Scientist: The target is a bacterial thioredoxin: MANLTVVNESNYTQEVIESSEPVLVKFWAPWCGPCKMLDPVVETIAEERGDSLKVVALNVDEAPELAAKNGVRGLPTIALFKDGEKVEALAGVQSKGKFDAMLARHA

The starting antibody Fv is: VH: QVQLQESGAGLVKPSETLSLTCGVAGGINKYDPLSWIRQPPGKGLEWIGEIYGTGHTNYNPSLKSRVTISVDTSKSQFSLKLSSVTAADTAVYYCARGPDSEYVERYFGYWGQGTLVTVSS VL: DIQMTQSPSILSASVGDRVTITCRASQSIGDSLAWYQQKPGKAPTLVIYDASNLQSGVPSRFSGTESGTEFTLTISSLQPDDFATYYCQQGTLFSATFGQGTKLEIK

Structure prediction before any mutation:
């Protein structure tokens, strides 16, 4: 269950590239079972970080070229963007601690 | 243990439809992809397409206009139909699946034994 | 589409030899590459996944490496059971592509 801002071709530049805060992008698809296992972790991170981190979701079925441009070859993939550039990504189901460490590395 | 077994007619006439079924021992998970792969005699492997238990499909672009893959989760089966066949469609047909994992990737840890389908008058 | 070019097409070698088989992707695929072994009349079997990870039950004389878009399967000391055809395979989120195959023959 994800209540994240939805990103697609029409708003990617505004929401991710032009964002003034860091952006955590969840690449997912409706057919991806493991993607759902991350929902509680990502929602907790979004809640904890508030306005200091934008957390968004990108459905690869609806934006396949954006997924490819960002090197997404498997799902789920969670990527951190800063100043319009992808600085790190974690693939597969990961613990909250791994995401917290990634965020700290790029704080 | 996961076992996959192909079944169907081994001889199909040109211009007709090739039809195969794969039984999936252990059942079909809603989100794990199931694939058809073929190999013409003496030649390499060609991925045909995949289906998920939800019914979502992806097809090899070179075959897409002729391919239909279907799933019946209640029977633990998925199927292949390839229309308008020619002698070039003579091949061993395999069903296959990826690992059951926390990360969706396309590599095939489990294969059926394969079934030869010959397209001939 | 991503093309996978495998070389050589046929490799002749003797028991005890170190052999290498190369697969090159037409564009970046990260480590999303698998190697399969196939013996006549049998289905392929997975040898290496994610470019370098040995599948369970595969002898340690098999290894995989990557450098950019070039991937190598190495057998460090060839055994009689290793004479077979080898395929590389990449997968996108939406498709899979196999290399043309390398037949490894006894010299």
């Amino acid at each position: 269950m994800a209540n994240l801002t939805v990103v697609n071709e029409s708003n990617y530049t505004q929401e991710v590239i032009e964002s003034s805060e860091p952006v955590l992008v969840k690449f997912w698809a409706p057919w991806c079972g493991p993607c759902k296992m991350l929902d509680p972790v990502v929602e907790t991170i979004a809640e904890e970080r508030g306005d200091s981190l934008k957390v968004v979701a990108l459905n690869v079925d609806e934006a396949p070229e954006l997924a490819a441009k960002n090197g997404v070859r498997g799902l789920p993939t969670i990527a951190l963007f800063k100043d319009g550039e992808k600085v790190e990504a974690l693939a597969g189901v990961q613990s909250k601690g791994k995401f917290d460490a990634m965020l700290a590395r790029h704080a | 243990q996961v076992q996959l077994q192909e079944s169907g007619a081994g001889l199909v006439k040109p211009s007709e439809t090739l039809s195969l079924t794969c039984g999936v021992a252990g059942g079909i998970n809603k989100y794990d992809p199931l694939s058809w792969i073929r190999q013409p005699p003496g030649k390499g492997l060609e991925w045909i397409g995949e289906i998920y238990g939800t019914g979502h499909t992806n097809y090899n672009p070179s075959l897409k206009s002729r391919v239909t893959i279907s799933v019946d989760t209640s029977k633990s089966q998925f199927s292949l139909k390839l229309s308008s066949v020619t002698a070039a469609d003579t091949a061993v047909y395999y069903c296959a699946r990826g690992p059951d994992s926390e990360y969706v990737e396309r590599y095939f840890g489990y294969w059926g034994q394969g079934t030869l389908v010959t397209v001939s008058s | 589409d991503i093309q996978m070019t495998q070389s050589p097409s046929i490799l002749s070698a003797s028991v005890g030899d170190r052999v290498t088989i190369t697969c090159r992707a037409s564009q970046s695929i990260g480590d999303s590459l698998a190697w399969y072994q196939q013996k006549p009349g049998k289905a392929p079997t997975l040898v290496i996944y994610d470019a370098s990870n040995l599948q369970s039950g595969v002898p340690s004389r098999f290894s995989g490496t990557e450098s950019g878009t070039e991937f190598t399967l190495t057998i460090s000391s060839l055994q009689p059971d290793d004479f077979a055809t080898y395929y590389c395979q990449q997968g996108t989120l939406f498709s899979a592509t196999f290399g043309q195959g390398t037949k490894l023959e006894i010299k």

Where do they meet?

Colleague: Around the target's active site, Trp31 to Pro34, and the neighbouring loops. With each chain numbered sequentially, heavy-chain Tyr31, Tyr52 and His56 gather around target Trp31. In CDR-H3, heavy-chain Glu102 and Val104 form backbone hydrogen bonds with target Val93 and Leu75 respectively, with heavy-chain Tyr103 packed between them. Light-chain Leu93 and Phe94 cover the patch around target Val60. All structures here are computed, and every effect comes from comparing predicted interfaces rather than from measurement.

Scientist: If heavy-chain Ser101 to Met and light-chain Ile29 to Trp were the only differences from the parent, our best design so far, would binding remain the same?

Colleague: Yes, predicted binding stays about the same, so the parent is kept. Neither residue at heavy-chain 101 makes steady contact, while light-chain 29 goes from grazing target Arg73 to resting on target Ala68. Heavy-chain Glu105 and light-chain Asp31 and Asp50 gain salt bridges to Arg73, without net benefit.

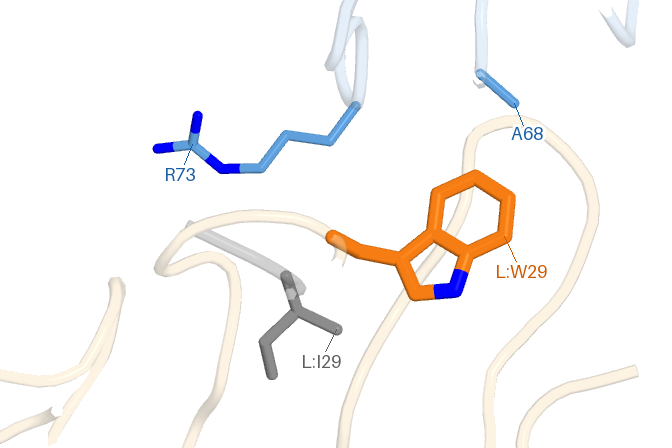
Light-chain Ile29 to Trp, with the old side chain gray, the new one orange, and target Ala68 and Arg73 blue. Dashes in these pictures mark polar contacts in a single prediction; the text goes by what most predictions agree on, which may be fewer bonds.

Scientist: If we introduce heavy-chain Tyr103 to His and light-chain Ser32 to Asp, should we expect improvement?

Colleague: No, expect a decline. Tyr103 hydrogen-bonds to the backbone of target Gly74 and lies across Gly74 to Pro76, Ala91 and Gly92; Ser32 touches target Arg73. The smaller histidine may cover that surface poorly, but the variant's placement is uncertain and either swap could be responsible.

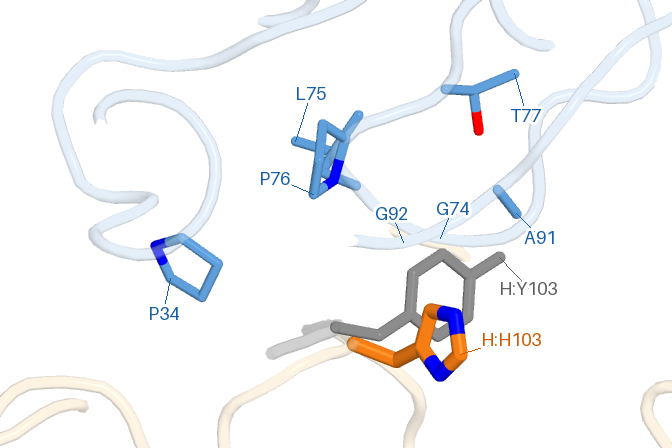
Heavy-chain Tyr103 to His, beside target Gly74, Leu75, Pro76, Ala91 and Gly92.

Scientist: Which direction does affinity move with heavy-chain Tyr31 to Asp and His56 to Tyr?

Colleague: Downward, in the prediction. Both original residues lean on target Trp31, with His56 also hydrogen-bonding to it and Tyr31 reaching target Gly33. The pair may disturb the tryptophan's surroundings, though no reliable structure shows how.

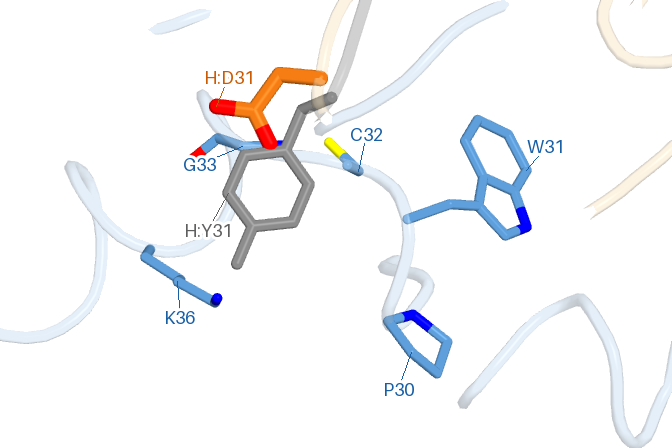
Heavy-chain Tyr31 to Asp, near target Trp31, Gly33 and Lys36.

Scientist: Does heavy-chain Glu102 to Tyr with light-chain Ser32 to Gly improve recognition?

Colleague: Yes, predicted recognition improves, and this becomes the parent. Tyr102 keeps the backbone bond and packing with target Val93 and adds target Met37, nonpolar neighbours that plausibly suit a ring better than a carboxylate. Gly32 only brushes target Arg73, which gains the same salt bridges as in the first variant. Either swap may contribute.

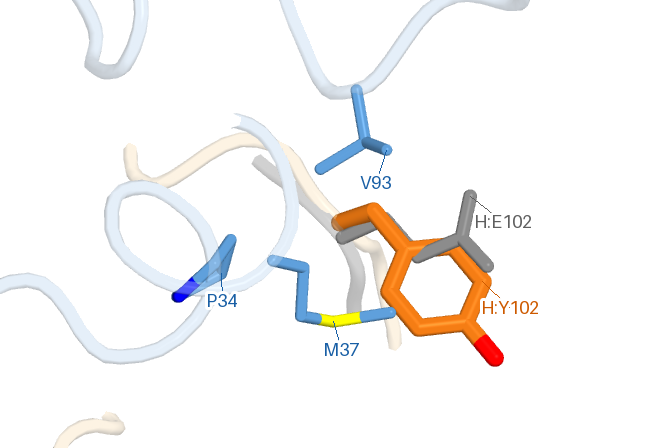
Heavy-chain Glu102 to Tyr, beside target Pro34, Met37 and Val93.

Scientist: Would ordering heavy-chain Tyr31 to Ile and Tyr103 to Ala give me a better binder?

Colleague: No, a far worse one is predicted, with no dependable placement. Tyr31 touches target Gly33, whereas Tyr103 spans the target's Gly74 and Gly92 loops. Alanine cannot fill that space or supply the hydroxyl for a hydrogen bond, making it the likelier cause.

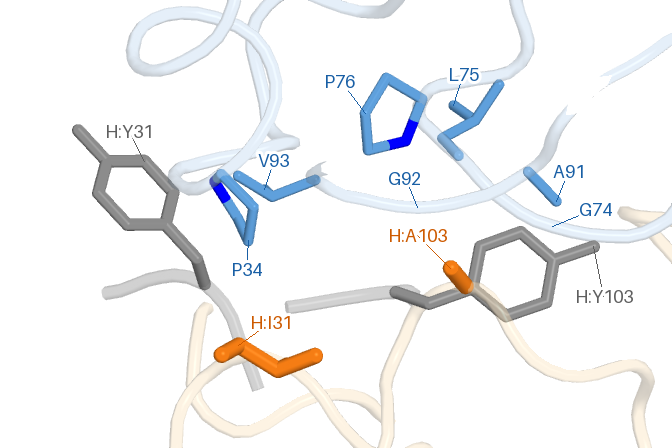
Heavy-chain Tyr103 to Ala and Tyr31 to Ile, with target Gly74, Leu75, Ala91 and Gly92.

Scientist: With heavy-chain Tyr31 to Asp and Val104 to Pro, does the binder become less sticky?

Colleague: Yes, it is modelled as less sticky, and its contacts are unresolved. In the parent, Tyr31 meets target Gly33, while Val104 rests on target Pro34 and pairs backbones with target Leu75. Proline lacks an amide hydrogen and restricts the backbone, so it may break that pairing.

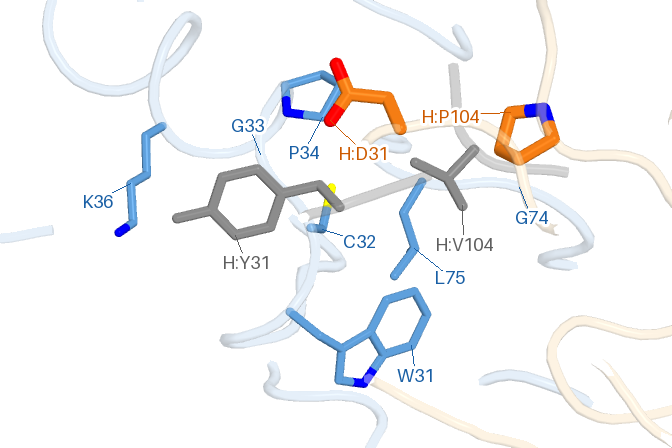
Heavy-chain Val104 to Pro and Tyr31 to Asp, with target Gly33, Pro34 and Leu75.

Scientist: If only light-chain Thr92 to Tyr and Phe94 to Trp distinguished a variant from the parent, would binding stay the same?

Colleague: No, predicted binding falls sharply. Thr92 skims target Arg73, and Phe94 sits against target Val60 and Pro64. Both replacements are bulkier and could crowd CDR-L3, although the new arrangement is too uncertain to confirm that.

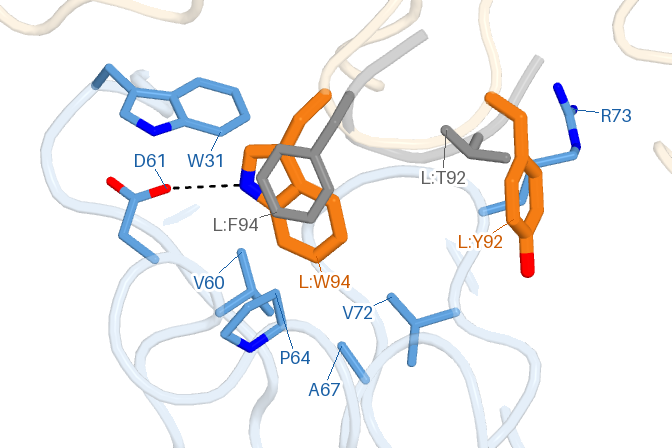
Light-chain Phe94 to Trp and Thr92 to Tyr, with target Val60, Pro64 and Arg73.

Scientist: Should we expect improvement from heavy-chain Tyr102 to Phe and light-chain Asp50 to Ser?

Colleague: No, expect no meaningful change, so the parent stays. Phe102 preserves the contacts with target Met37 and Val93, suggesting the hydroxyl is dispensable. Ser50 replaces a salt bridge to target Arg73 with a hydrogen bond, apparently an acceptable substitute.

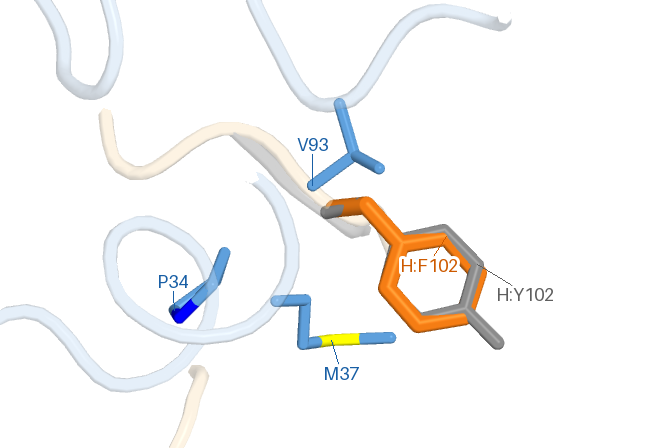
Heavy-chain Tyr102 to Phe, beside target Met37 and Val93.

Scientist: Which way does affinity go with heavy-chain Tyr31 to Phe and light-chain Gly32 to Gln?

Colleague: Computed affinity goes down, and the variant has no trustworthy pose. Phe31 removes a hydroxyl from the residue touching target Gly33, while Gln32 adds bulk where glycine just reaches target Arg73. Crowding near that arginine is one possible reason.

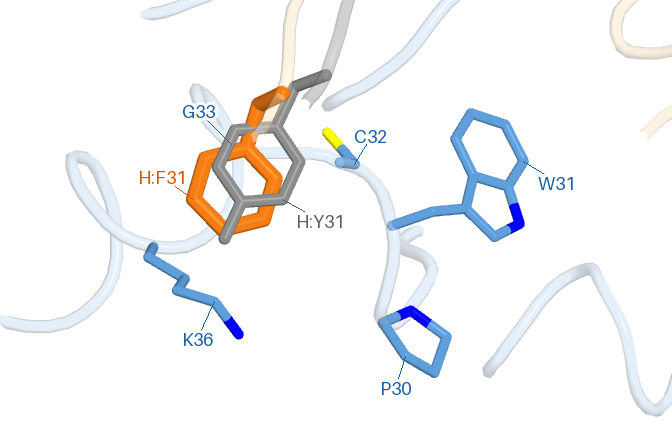
Heavy-chain Tyr31 to Phe, near target Trp31 and Gly33.

Scientist: Does heavy-chain Tyr31 to Asp with Val104 to Ile confer better recognition?

Colleague: Yes, modelled recognition improves, and both swaps carry forward. Ile104 retains the backbone bond to target Leu75 and extends its packing from target Pro34 to Trp31 and Cys32. Heavy-chain 31 shifts from target Gly33 to Pro34. Asp31 also appears in two poorer variants, so isoleucine's fuller fit is the more tempting explanation, though it is not isolated.

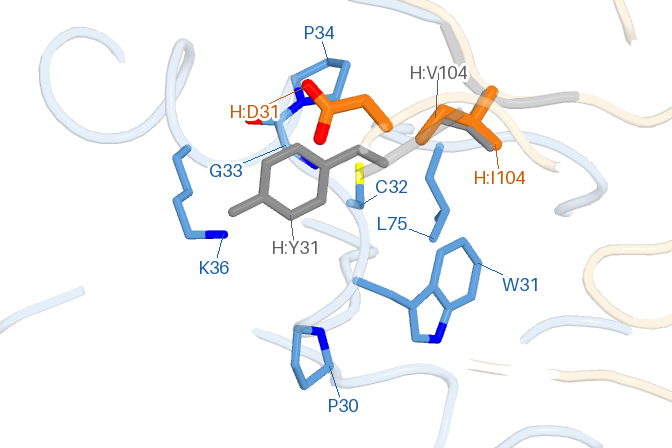
Heavy-chain Val104 to Ile and Tyr31 to Asp, with target Trp31, Cys32, Pro34 and Leu75.

Scientist: Would I get a better binder by ordering heavy-chain Ile28 to Ser and light-chain Phe94 to Tyr?

Colleague: Yes, a better one is predicted, and it becomes the parent. Where Phe94 lies against target Val60 and Pro64, Tyr94 hydrogen-bonds to the Val60 backbone and to target Asp61. Its hydroxyl seems to suit this polar edge. Heavy-chain 28 has no lasting contact either way, but could act indirectly.

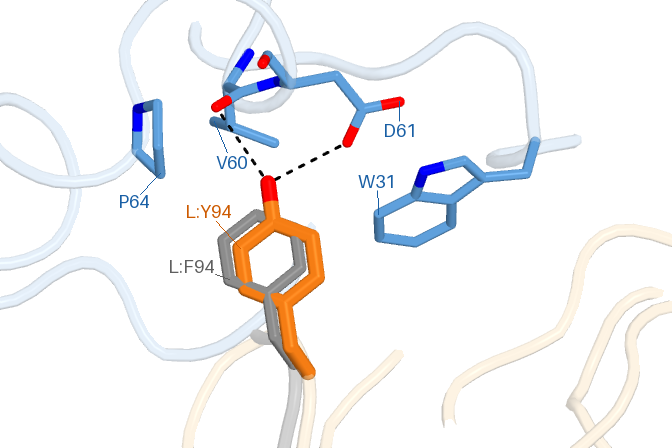
Light-chain Phe94 to Tyr, beside target Val60, Asp61 and Pro64.

Scientist: Is the binder less sticky with heavy-chain Arg106 to Ser and light-chain Leu93 to Met?

Colleague: Yes, much less sticky by prediction, with no clear placement. Arg106 only grazes target Trp31, but Leu93 nestles against target Val60 and Val72 to Leu75. Flexible methionine may fit there less snugly than branched leucine, or Arg106 may support its own loop.

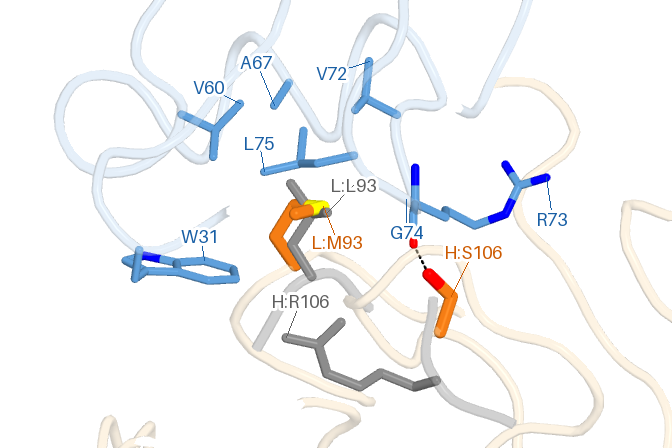
Light-chain Leu93 to Met and heavy-chain Arg106 to Ser, with target Trp31, Val60, Val72 and Leu75.

Scientist: With just heavy-chain Tyr52 to Met and Ile104 to Tyr, would binding remain the same?

Colleague: Yes, computed binding is about equal, and the parent is retained. Met52 takes over the packing on target Trp31. Tyr104 keeps the contacts with target Cys32, Pro34 and Leu75 and touches Trp31, which Ile104 does not in this parent. Heavy-chain Asp31 loses target Gly33, so gains and losses may cancel.

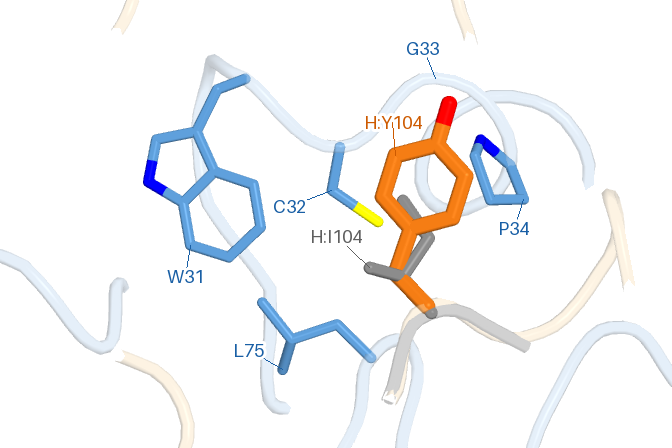
Heavy-chain Ile104 to Tyr, beside target Trp31, Cys32, Pro34 and Leu75.

Scientist: If we introduce heavy-chain Tyr102 to Glu and light-chain Gly32 to Ser, should the binder improve?

Colleague: No, expect a decline. Glu102 still holds target Val93 but gives up target Met37, and Ser32 settles back against target Arg73. This reversal suggests the earlier pair still matters, without separating its members.

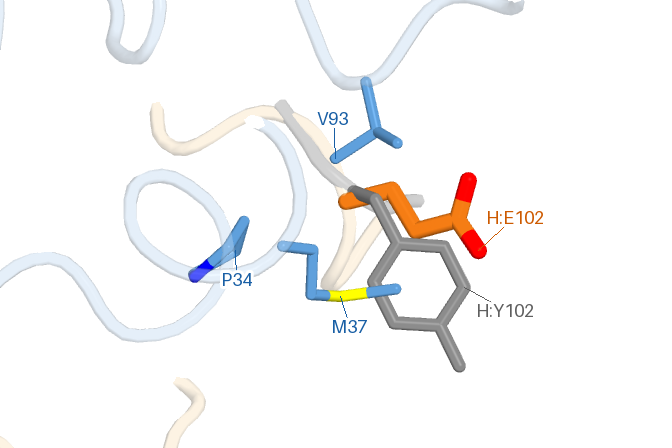
Heavy-chain Tyr102 to Glu, beside target Met37 and Val93.

Scientist: Where does affinity move with heavy-chain Asp31 to Tyr and Ser101 to Pro?

Colleague: Upward, as predicted, making this the parent. The restored Tyr31 loses aspartate's contact with target Gly33 and finds no steady replacement. Position 101 goes from no regular contact to a faint touch on target Pro34. These contacts don't explain the gain; proline might stiffen CDR-H3 in a useful shape.

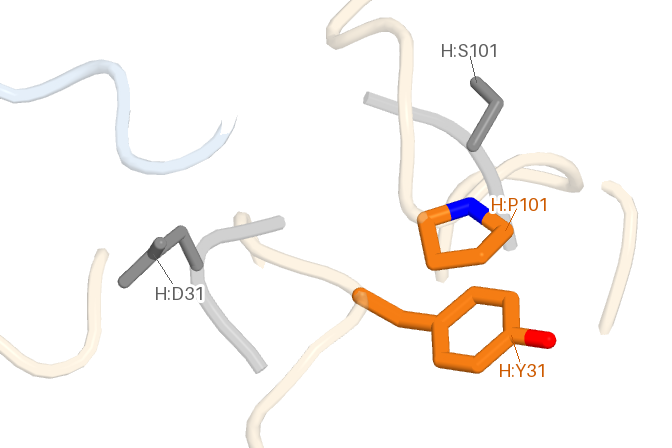
Heavy-chain Asp31 to Tyr and Ser101 to Pro, with the old binder laid onto the new pose and no target residue close enough to draw.

Scientist: Do heavy-chain Tyr102 to Met and light-chain Leu93 to Glu improve recognition?

Colleague: No, predicted recognition worsens greatly, and the new contacts cannot be assigned. Met102 removes the ring beside target Met37 and Val93. Glu93 would bring a charge among target Val60, Val72 and Leu75, where burying it is probably costly.

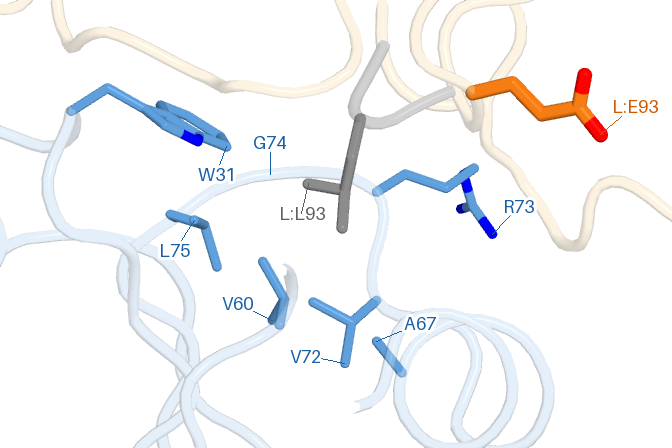
Light-chain Leu93 to Glu, with the variant laid onto the earlier design's pose near target Val60, Val72 and Leu75.

Scientist: Would ordering heavy-chain Ile104 to Tyr and light-chain Gly30 to Asp give me something better?

Colleague: No, expect a far worse binder. Tyr104 again keeps isoleucine's contacts and adds target Trp31, while light-chain 30 goes from no stable contact to skimming target Gly71. The contacts leave the drop unexplained. Since Tyr104 is tolerated earlier, CDR-L1 may need glycine's flexibility, though the parent and partner swap both differ here.

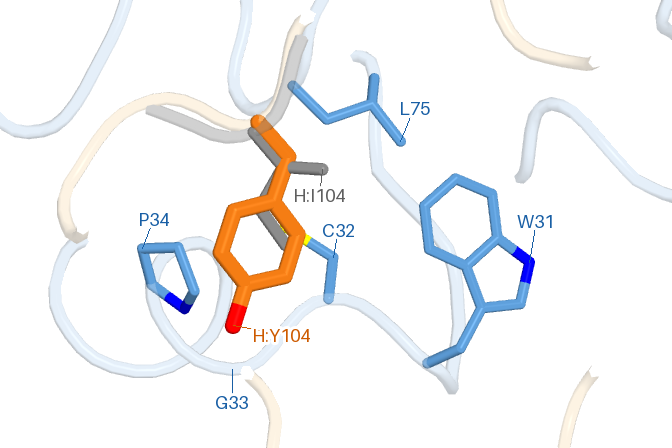
Heavy-chain Ile104 to Tyr, with target Trp31 to Pro34 and Leu75.

Scientist: With heavy-chain Tyr103 to Thr and light-chain Leu93 to Met, does the binder become less sticky?

Colleague: Yes, far less sticky in the model. Thr103 reaches only target Gly92, losing Gly74, Leu75 and Ala91. Met93 keeps most of leucine's contacts but also loses target Gly74. Together they uncover part of that loop, which probably accounts for the fall.

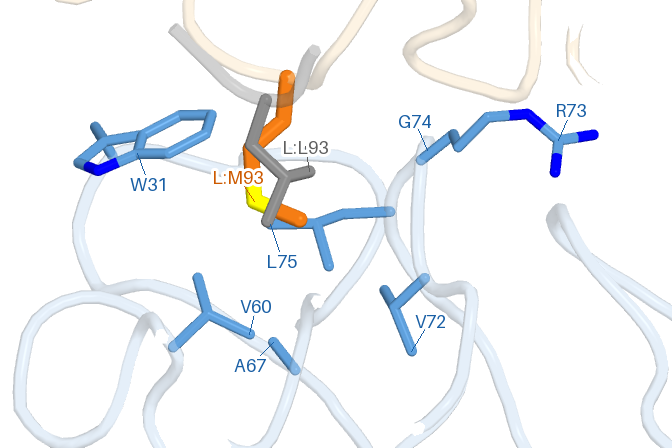
Light-chain Leu93 to Met, beside target Val60 and Val72 to Leu75.

Scientist: Which design comes out best overall?

Colleague: The parent that acquires heavy-chain Pro101: VH: QVQLQESGAGLVKPSETLSLTCGVAGGSNKYDPLSWIRQPPGKGLEWIGEIYGTGHTNYNPSLKSRVTISVDTSKSQFSLKLSSVTAADTAVYYCARGPDPYYIERYFGYWGQGTLVTVSS VL: DIQMTQSPSILSASVGDRVTITCRASQSIGDGLAWYQQKPGKAPTLVIYDASNLQSGVPSRFSGTESGTEFTLTISSLQPDDFATYYCQQGTLYSATFGQGTKLEIK

It carries heavy-chain Ile28 to Ser, Ser101 to Pro, Glu102 to Tyr and Val104 to Ile, plus light-chain Ser32 to Gly and Phe94 to Tyr. Its predicted binding is far better than the starting design's, and its interface is modelled with confidence.

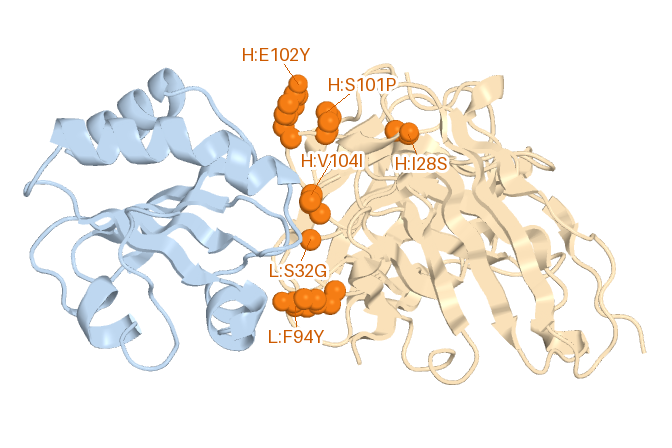
The whole final complex, with the target pale blue, the binder pale orange, and side chains that differ from the start as orange spheres.

Scientist: What does this target want from a binder?

Colleague: The predictions favor a CDR-H3 that pairs its backbone with target Val93 and Leu75 while covering the nonpolar surface nearby. On the heavy chain, that means an aromatic ring at 102 against target Met37, tyrosine at 103 across target Gly74 and Gly92, and isoleucine at 104 against target Cys32 and Pro34, perhaps supported by proline at 101. Heavy-chain Tyr52 and His56 hold target Trp31.

On the light chain, they favor leucine at 93 in the hydrophobic patch, tyrosine at 94 to hydrogen-bond with target Asp61, and glycines on either side of Asp31, which forms a salt bridge with target Arg73. Extra salt bridges do not guarantee a gain.

Because the swaps come in pairs, individual preferences remain inferences. Still, the predictions argue against shrinking heavy-chain 103, putting proline at heavy-chain 104, placing methionine or a charge at light-chain 93, enlarging light-chain 30 or 32, and loading light-chain 92 and 94 with larger rings together.